A glutamine in a loop of the target, a GNAT family acetyltransferase from Halobacteria, marks this site: the starting minibinder meets it with its N-terminal loop and its first and fourth helices.

Target sequence: MSRSEPYTASDTPIGHISTESPVQFTDRRDRLIRLRTIEGTPPDVDALVGMYADFGATDRAQGIPPIGTDRIREWLTGLTGIHVVAEHGDDPVGHAVLVPIDGGTGEDEDGETNDADADAGTGTSTDAVELAIFVHPDYQGARIGTETLGVLLDHGADSDADEVQLHVERSNDAAVALYRKYGFTAVDTRAIELRMRRSLAAPPTG

Starting binder: MGLRTTSYTAFKKYYGNDSEAIKRYLRDMREEFGVSEEFLERYIERFKEAPDVYQGARVAREALREIARLRAR

Co-folded model of the target and the binder:
Amino acid sequence: MSRSEPYTASDTPIGHISTESPVQFTDRRDRLIRLRTIEGTPPDVDALVGMYADFGATDRAQGIPPIGTDRIREWLTGLTGIHVVAEHGDDPVGHAVLVPIDGGTGEDEDGETNDADADAGTGTSTDAVELAIFVHPDYQGARIGTETLGVLLDHGADSDADEVQLHVERSNDAAVALYRKYGFTAVDTRAIELRMRRSLAAPPTG
Amino acid sequence: MGLRTTSYTAFKKYYGNDSEAIKRYLRDMREEFGVSEEFLERYIERFKEAPDVYQGARVAREALREIARLRAR
């Protein structure tokens, strides 16, 4: 059976948690922002390429997005997972994604894949996703990232993933506090970054 | 500022695990932002010494921060 190509970058199993219509809010600079999931169609990708083309070095995290419209398009086309886009008018101004962490796609399981682990989902590593959020430079500081995160986590809770992880600078006190408010806890500290995680097995209670 | 995170998974999925992908990315950053070849080689060498993907991606992040500092006039 397979695959699944019918469900491409995002499967949208969100059924009973009522965000089927786009969420809207007015940001701190009085711009009307809409939030929706995307399916990664060519128009969706082209619009995001336009957003990411405005990013400079300080807007990038670890080389993502890549530099150049062709590379941005290639990156987005291959970026699987759950995607939420914030839009002002027809323009993307924020993008957040839960990217599946490779729980066995590498061949790291060579000596440790005992037969108990062959059974996908049993005894293997947790089905985890990694969170990334990007906001257009002209739209930062206006709550768009916060609202996008909330919608993204709601979709993550209705997915097959068990856990979401992220890395954030320790000195970014506001972001750390916000992620804790959304249920993330710190699990590792490396010099200037904090690794945080949160379960997706049950909806957050608040 | 903001909710910025570092996505090691997105980096690995696009650039792969090997040092040639990292060298290619850092050279694109050099051409876009004007860093020296000596700068580039320092970060590539540190990446080769990294014991796992998290430390490798941290080296790439440090390079981006240094580039941002050099561009802040």

That glutamine is Gln62. The binder's N-terminal loop also reaches target His167 and Tyr179, while its second helix lies against target Ile67 and Arg71. All structures and binding effects here are computed, not measured. Each trial alters the best design so far.

## Trial 1: Gly2Pro and Arg4Lys

Binder Gly2 hydrogen-bonds through its backbone to target Asn172, and binder Arg4 bonds to the backbone of target Thr58. What do proline and lysine do here?

Prediction: By the model, binding is about as likely as before. The pose is uncertain, so contacts offer no explanation. The starting design stays.

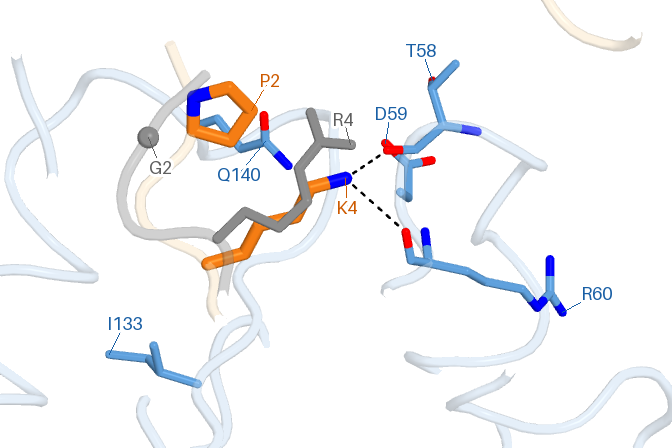
Gly2Pro and Arg4Lys, with old side chains gray, new ones orange, and target residues including Thr58 and Arg60 blue. These views use one predicted model apiece and draw its polar contacts as dashes; the text counts only contacts that most of the models share.

## Trial 2: Gly2Ile and Asp28Asn

Binder Gly2 bonds to target Asn172, and binder Asp28 forms a salt bridge with target Arg71. What if one gains bulk and the other loses charge?

Prediction: The model finds this design less likely to bind. No reliable pose emerges, though asparagine's inability to form a salt bridge may contribute.

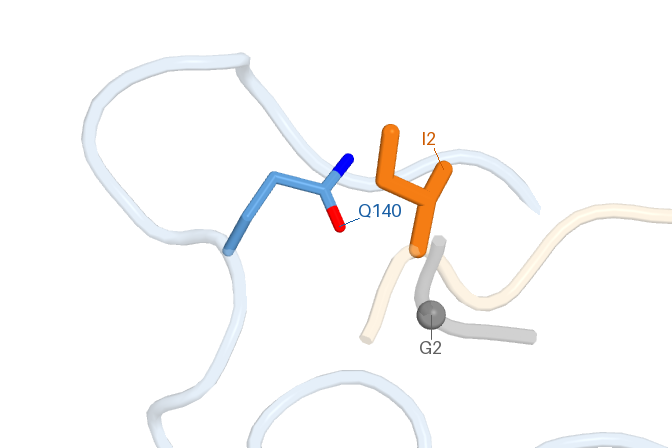
Gly2Ile with target Gln140.

## Trial 3: Tyr8Ile and Ala68His

Binder Tyr8 rests against target Gln62 and His167 and hydrogen-bonds to Glu193 and Glu130. Binder Ala68 grazes target Thr58. How do isoleucine and histidine compare?

Prediction: Binding is less likely, by the model. Placement is uncertain, but isoleucine lacks tyrosine's ring and hydroxyl, a plausible cost.

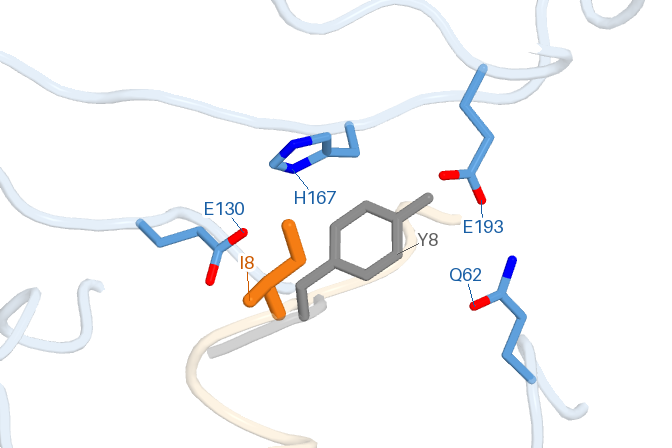
Tyr8Ile with target Gln62, Glu130, His167 and Glu193.

## Trial 4: Gly2Tyr and Phe11Thr

Binder Gly2 bonds to target Asn172, while binder Phe11 leans on target Gln62. What follows from adding a ring to the loop and removing one from helix 1?

Prediction: The modelled design is less likely to bind. Without a dependable pose, the cause stays open.

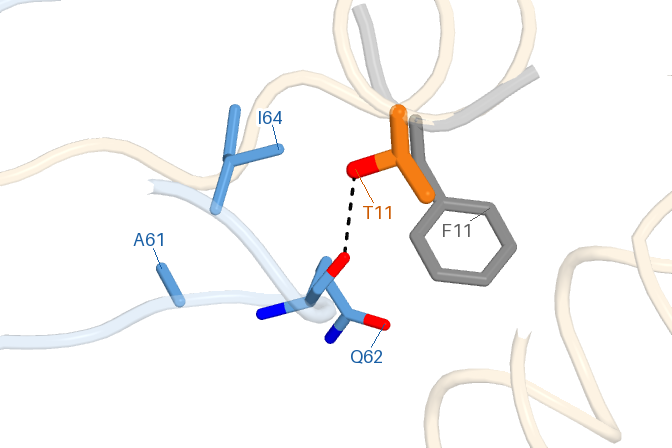
Phe11Thr with target Ala61, Gln62 and Ile64.

## Trial 5: Ala10Leu and Leu64Glu

Binder Ala10, in helix 1, only brushes target Ile64, Trp75, Leu79 and Glu130. Binder Leu64, in helix 4, skims target Arg60, Gln62 and Gly63. What do a larger hydrophobe and an acid bring?

Prediction: This design is far more likely to bind, by the model, and both changes carry forward. Leu10 nestles against target Ile64, Val99 and Phe134. Binder Glu64 hydrogen-bonds to the backbone of target Gln62 and Gly63. Filling a hydrophobic patch and pairing with polar backbone may both help.

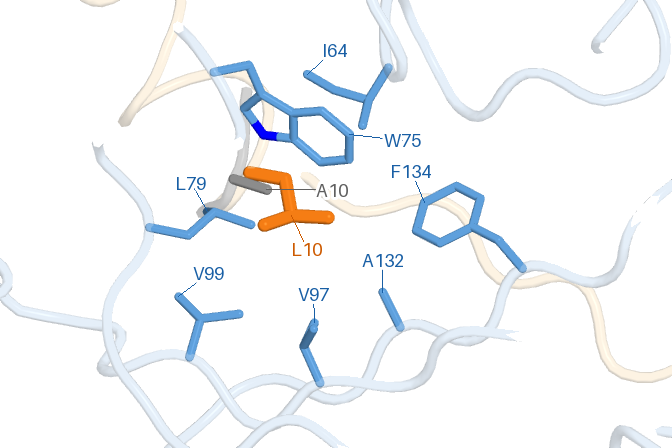
Ala10Leu with target Ile64, Trp75, Val99 and Phe134.

## Trial 6: Thr5Tyr and Asp28Ile

Binder Thr5 touches target Leu166 and Tyr179, and binder Asp28 meets target Ile67 and pairs with Arg71. How do bulkier side chains fare?

Prediction: The model rates binding far less likely and settles on no clear pose. Crowding of the binder's loop and loss of the salt bridge are possible causes.

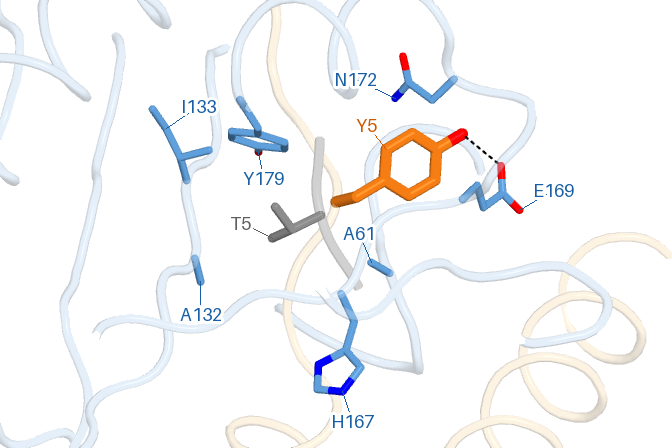
Thr5Tyr with target Ile133, His167 and Tyr179.

## Trial 7: Ala57Ile and Glu64Arg

Binder Ala57 sits against target Gln62, and binder Glu64 bonds to the backbone of that same loop. What happens with added bulk and a reversed charge?

Prediction: Binding becomes far less likely in the model. Both new residues make only glancing contact, and binder Tyr8 leaves target Gln62. Arginine probably cannot replace glutamate as a hydrogen-bond acceptor.

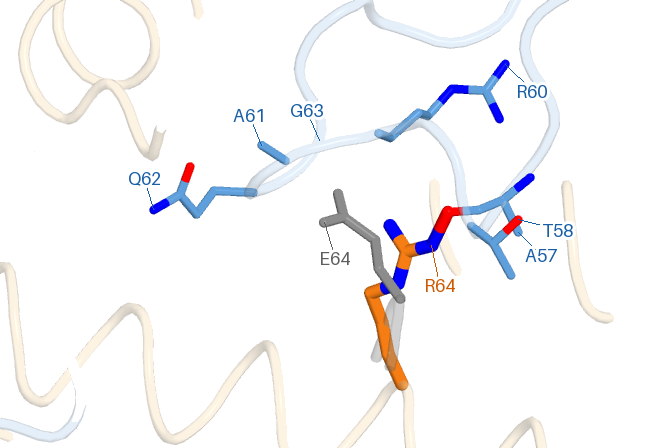
Glu64Arg with target Arg60, Gln62 and Gly63.

## Trial 8: Asp28Trp and Arg65Val

Binder Asp28 pairs with target Arg71, while binder Arg65 lightly touches target Glu169 and Ile192. What if both turn hydrophobic?

Prediction: By the model, the result is far less likely to bind. Trp28 merely grazes target Ile67, Val65 has no lasting contact, and binder Tyr25, Met29 and Phe33 lose packing. The salt bridge may help seat helix 2.

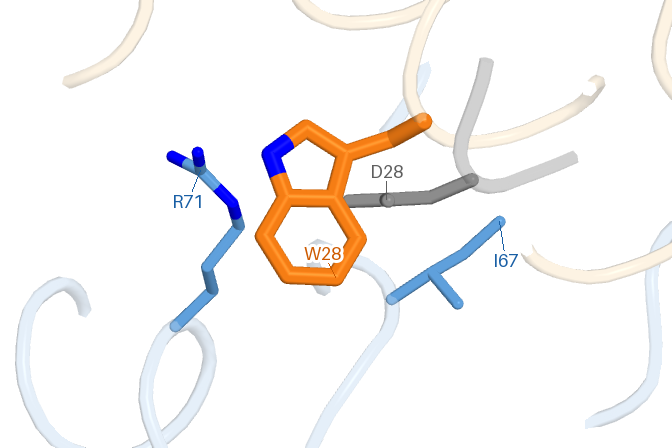
Asp28Trp with target Ile67 and Arg71.

## Trial 9: Arg4Tyr and Lys12Phe

Binder Arg4 bonds to the backbone of target Thr58, whereas binder Lys12 has no regular target partner. How do aromatic replacements do?

Prediction: They leave the design less likely to bind, by the model. Tyr4 trades the hydrogen bond for packing against target Ala61, and Phe12 finds no partner. The trade may be unfavorable.

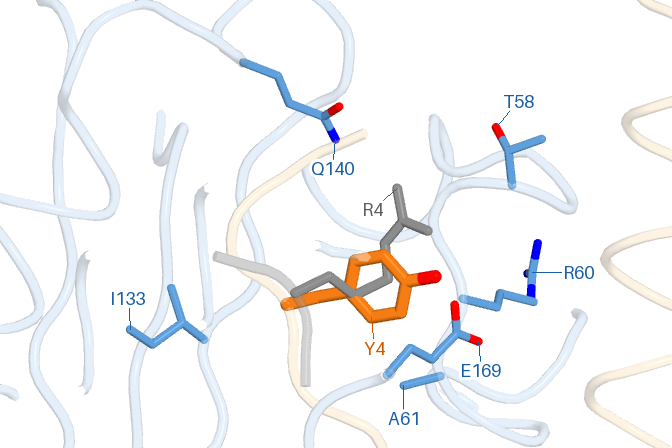
Arg4Tyr with target Thr58, Arg60 and Ala61.

## Trial 10: Thr5Met and Tyr25Gly

Binder Thr5 touches target Leu166 and Tyr179, and binder Tyr25 covers target Arg60, Gly63, Pro66 and Ile67. What comes of lengthening one side chain and deleting the other?

Prediction: Modelled binding is far less likely. Met5 reaches target Leu131, Ala132, Ile133 and Tyr179, but binder Gly25 holds nothing. Losing the ring probably matters, and glycine may also loosen helix 2.

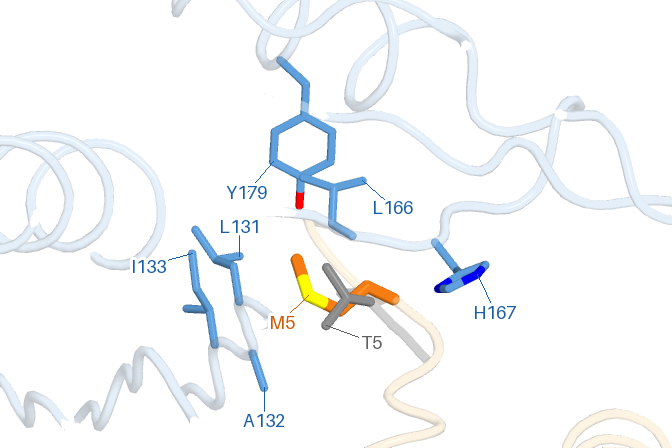
Thr5Met with target Leu131, Ala132, Ile133 and Tyr179.

## Trial 11: Ser7Arg and Leu10Val

Binder Ser7 hydrogen-bonds to target Glu130, and binder Leu10 contacts target Ile64, Val99 and Phe134. What if the first grows and the second shrinks?

Prediction: The model makes binding far less likely. Arg7 contacts target Gln62 and Phe134 instead of Glu130. Binder Val10 keeps target Ile64 but exchanges Val99 and Phe134 for Trp75 and Leu79. The new contacts apparently do not repay those lost.

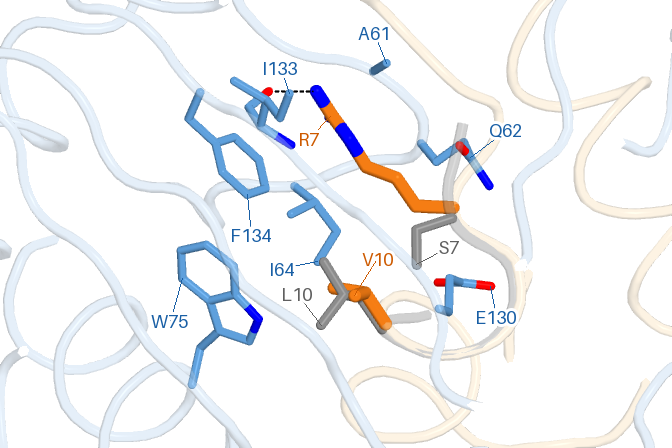
Ser7Arg and Leu10Val with target Gln62, Ile64, Glu130 and Phe134.

## Trial 12: Tyr14Val and Asp28Glu

Binder Tyr14 lies against target Pro66 and Trp75 and hydrogen-bonds to Glu74. Binder Asp28 pairs with target Arg71. How do valine and a longer acid compare?

Prediction: This pair is less likely to bind, by the model. Val14 touches target Ile64 and Trp75, with no bond to Glu74. Binder Glu28 keeps target Ile67 but loses the salt bridge, suggesting that charge alone is insufficient.

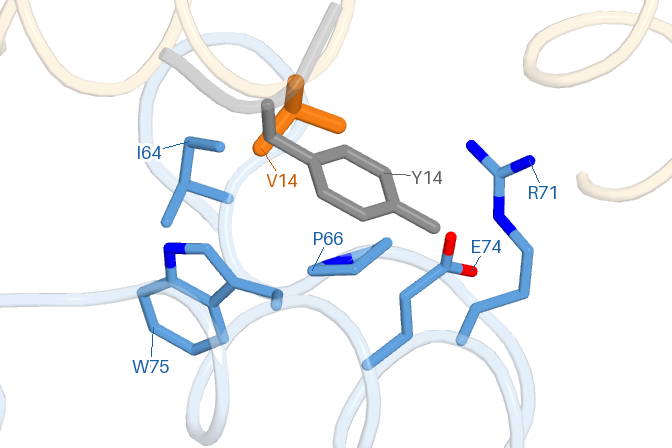
Tyr14Val with target Ile64, Pro66, Glu74 and Trp75.

## Trial 13: Ser7Tyr and Phe33Tyr

Binder Ser7 bonds to target Glu130, and binder Phe33 rests on target Gly56 and Ala57. What does tyrosine do at both positions?

Prediction: In the model, binding is less likely. Tyr7 spreads across target Ala61, Gln62, Ile64, Ala132 and Phe134 but forfeits the Glu130 bond, and binder Tyr33 loses target Gly56. Binder Thr6, Tyr8 and Leu10 each lose some packing, perhaps displaced by Tyr7.

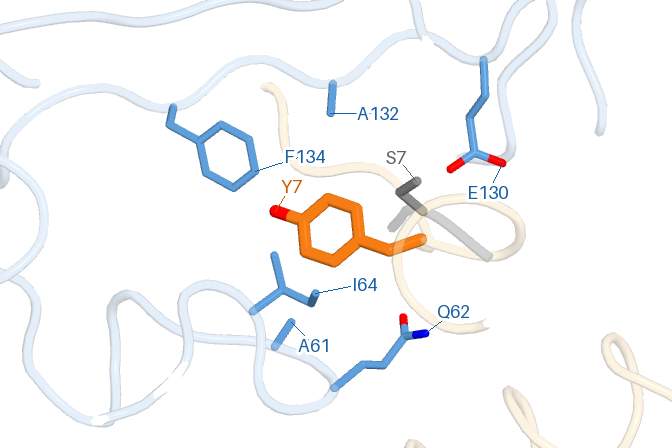
Ser7Tyr with target Gln62, Ile64, Glu130 and Phe134.

## Trial 14: Tyr14Met and Tyr25Lys

Both binder tyrosines touch target Pro66, the first also reaching Glu74 and Trp75, the second Arg60, Gly63 and Ile67. What if flexible chains replace the rings?

Prediction: The design is far less likely to bind, by the model. Its pose is unresolved, so lost aromatic packing is only a possible explanation.

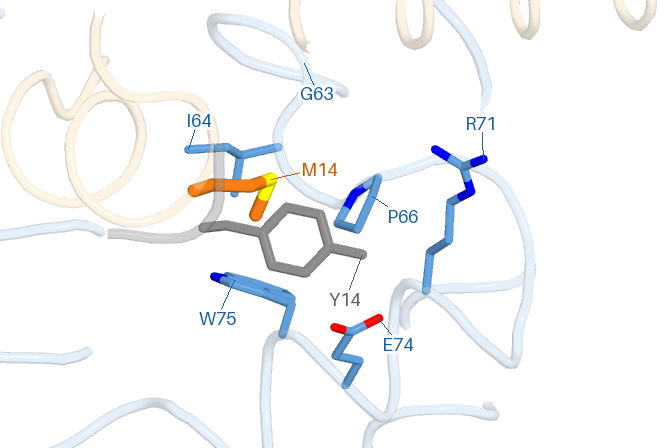
Tyr14Met with target Pro66, Glu74 and Trp75.

## Trial 15: Arg4Lys and Met29Leu

Binder Arg4 bonds to the backbone of target Thr58, and binder Met29 presses on target Ile67. What do two conservative changes do?

Prediction: The model finds binding more likely, and both join the best design so far. Lys4 bonds to the backbone of target Thr58 and Arg60, while binder Leu29 retains target Ile67. Lysine may suit these carbonyls, though it brings no gain alongside Gly2Pro in trial 1 and cannot take sole credit.

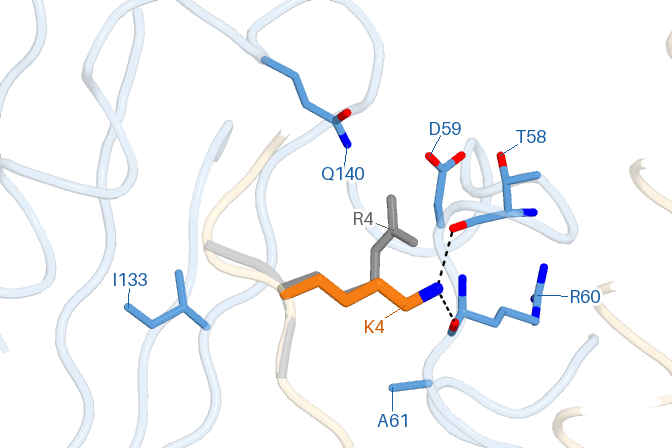
Arg4Lys with target Thr58, Arg60 and Ala61.

## Trial 16: Glu32Arg and Ala60Val

Binder Glu32 touches target Ile67, and binder Ala60 touches target Gln62. What follows from reversing a charge and enlarging an alanine?

Prediction: Binding is more likely, by the model, and both changes are kept. Arg32 hydrogen-bonds to the backbone of target Ala53 and Phe55, possibly outweighing repulsion from nearby target Arg60. Binder Val60 stays against target Gln62 and may also contribute.

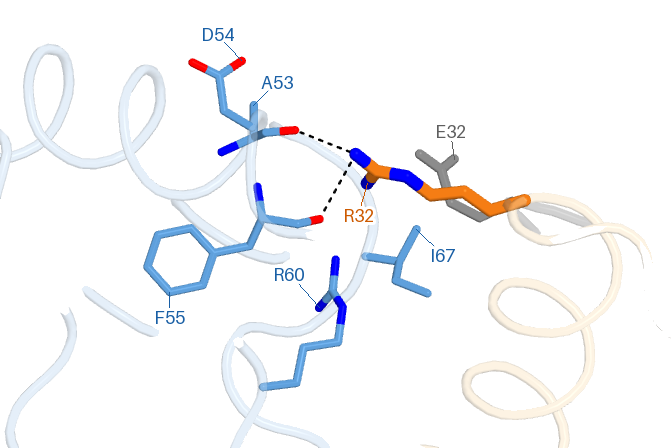
Glu32Arg with target Ala53, Phe55, Arg60 and Ile67.

## Trial 17: Thr5Ile and Ala57Leu

Binder Thr5 bonds to the backbone of target Leu131 and touches Tyr179. Binder Ala57 meets target Gln62. How do larger hydrophobes fare?

Prediction: They make binding far less likely in the model. Ile5 contacts target Ala132 and Tyr179 without the hydrogen bond. Binder Leu57 still touches target Gln62, but binder Arg61 loses its bond there. The missing hydroxyl or crowding could be responsible.

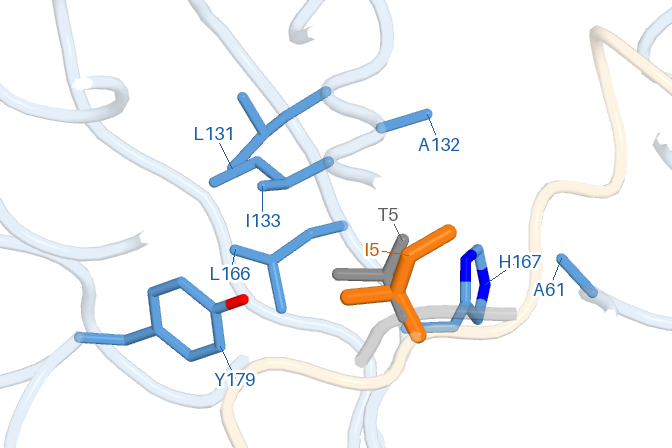
Thr5Ile with target Leu131, Ala132 and Tyr179.

## What the target wants

The best design overall carries Arg4Lys, Ala10Leu, Met29Leu, Glu32Arg, Ala60Val and Leu64Glu. By the model, it is far more likely to bind than the start, and its interface is confidently predicted.

Final binder: MGLKTTSYTLFKKYYGNDSEAIKRYLRDLRERFGVSEEFLERYIERFKEAPDVYQGARVVREAEREIARLRAR

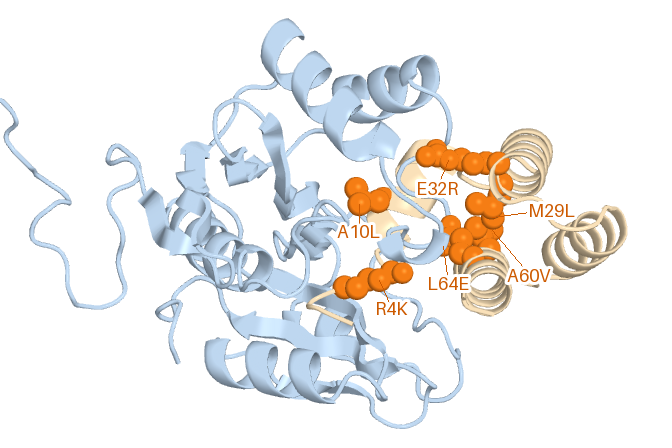
The whole final complex, with the target pale blue, the binder pale orange and side chains that differ from the start as orange spheres.

Because changes come in pairs, single-position preferences are inferences. In the binder's loop and first helix, the predictions favor small hydroxyl side chains at 5 and 7, leucine at 10 for the hydrophobic patch, and tyrosines at 8 and 14. Binder Leu3 and Thr9, never varied, add contacts with target Tyr179 and Glu130 respectively. In helix 2, the predictions favor a ring at 25, aspartate at 28 facing target Arg71, and a hydrophobe at 29. In helix 4, they favor alanine at 57 and a compact hydrophobe at 60, both against target Gln62.

The favored designs also reach the target's backbone with charged side chains, here binder Lys4, Arg32 and Glu64. The predictions argue against bulk at binder positions 5, 7 and 57, replacing Asp28, reversing the charge of Glu64, or removing the interface tyrosines.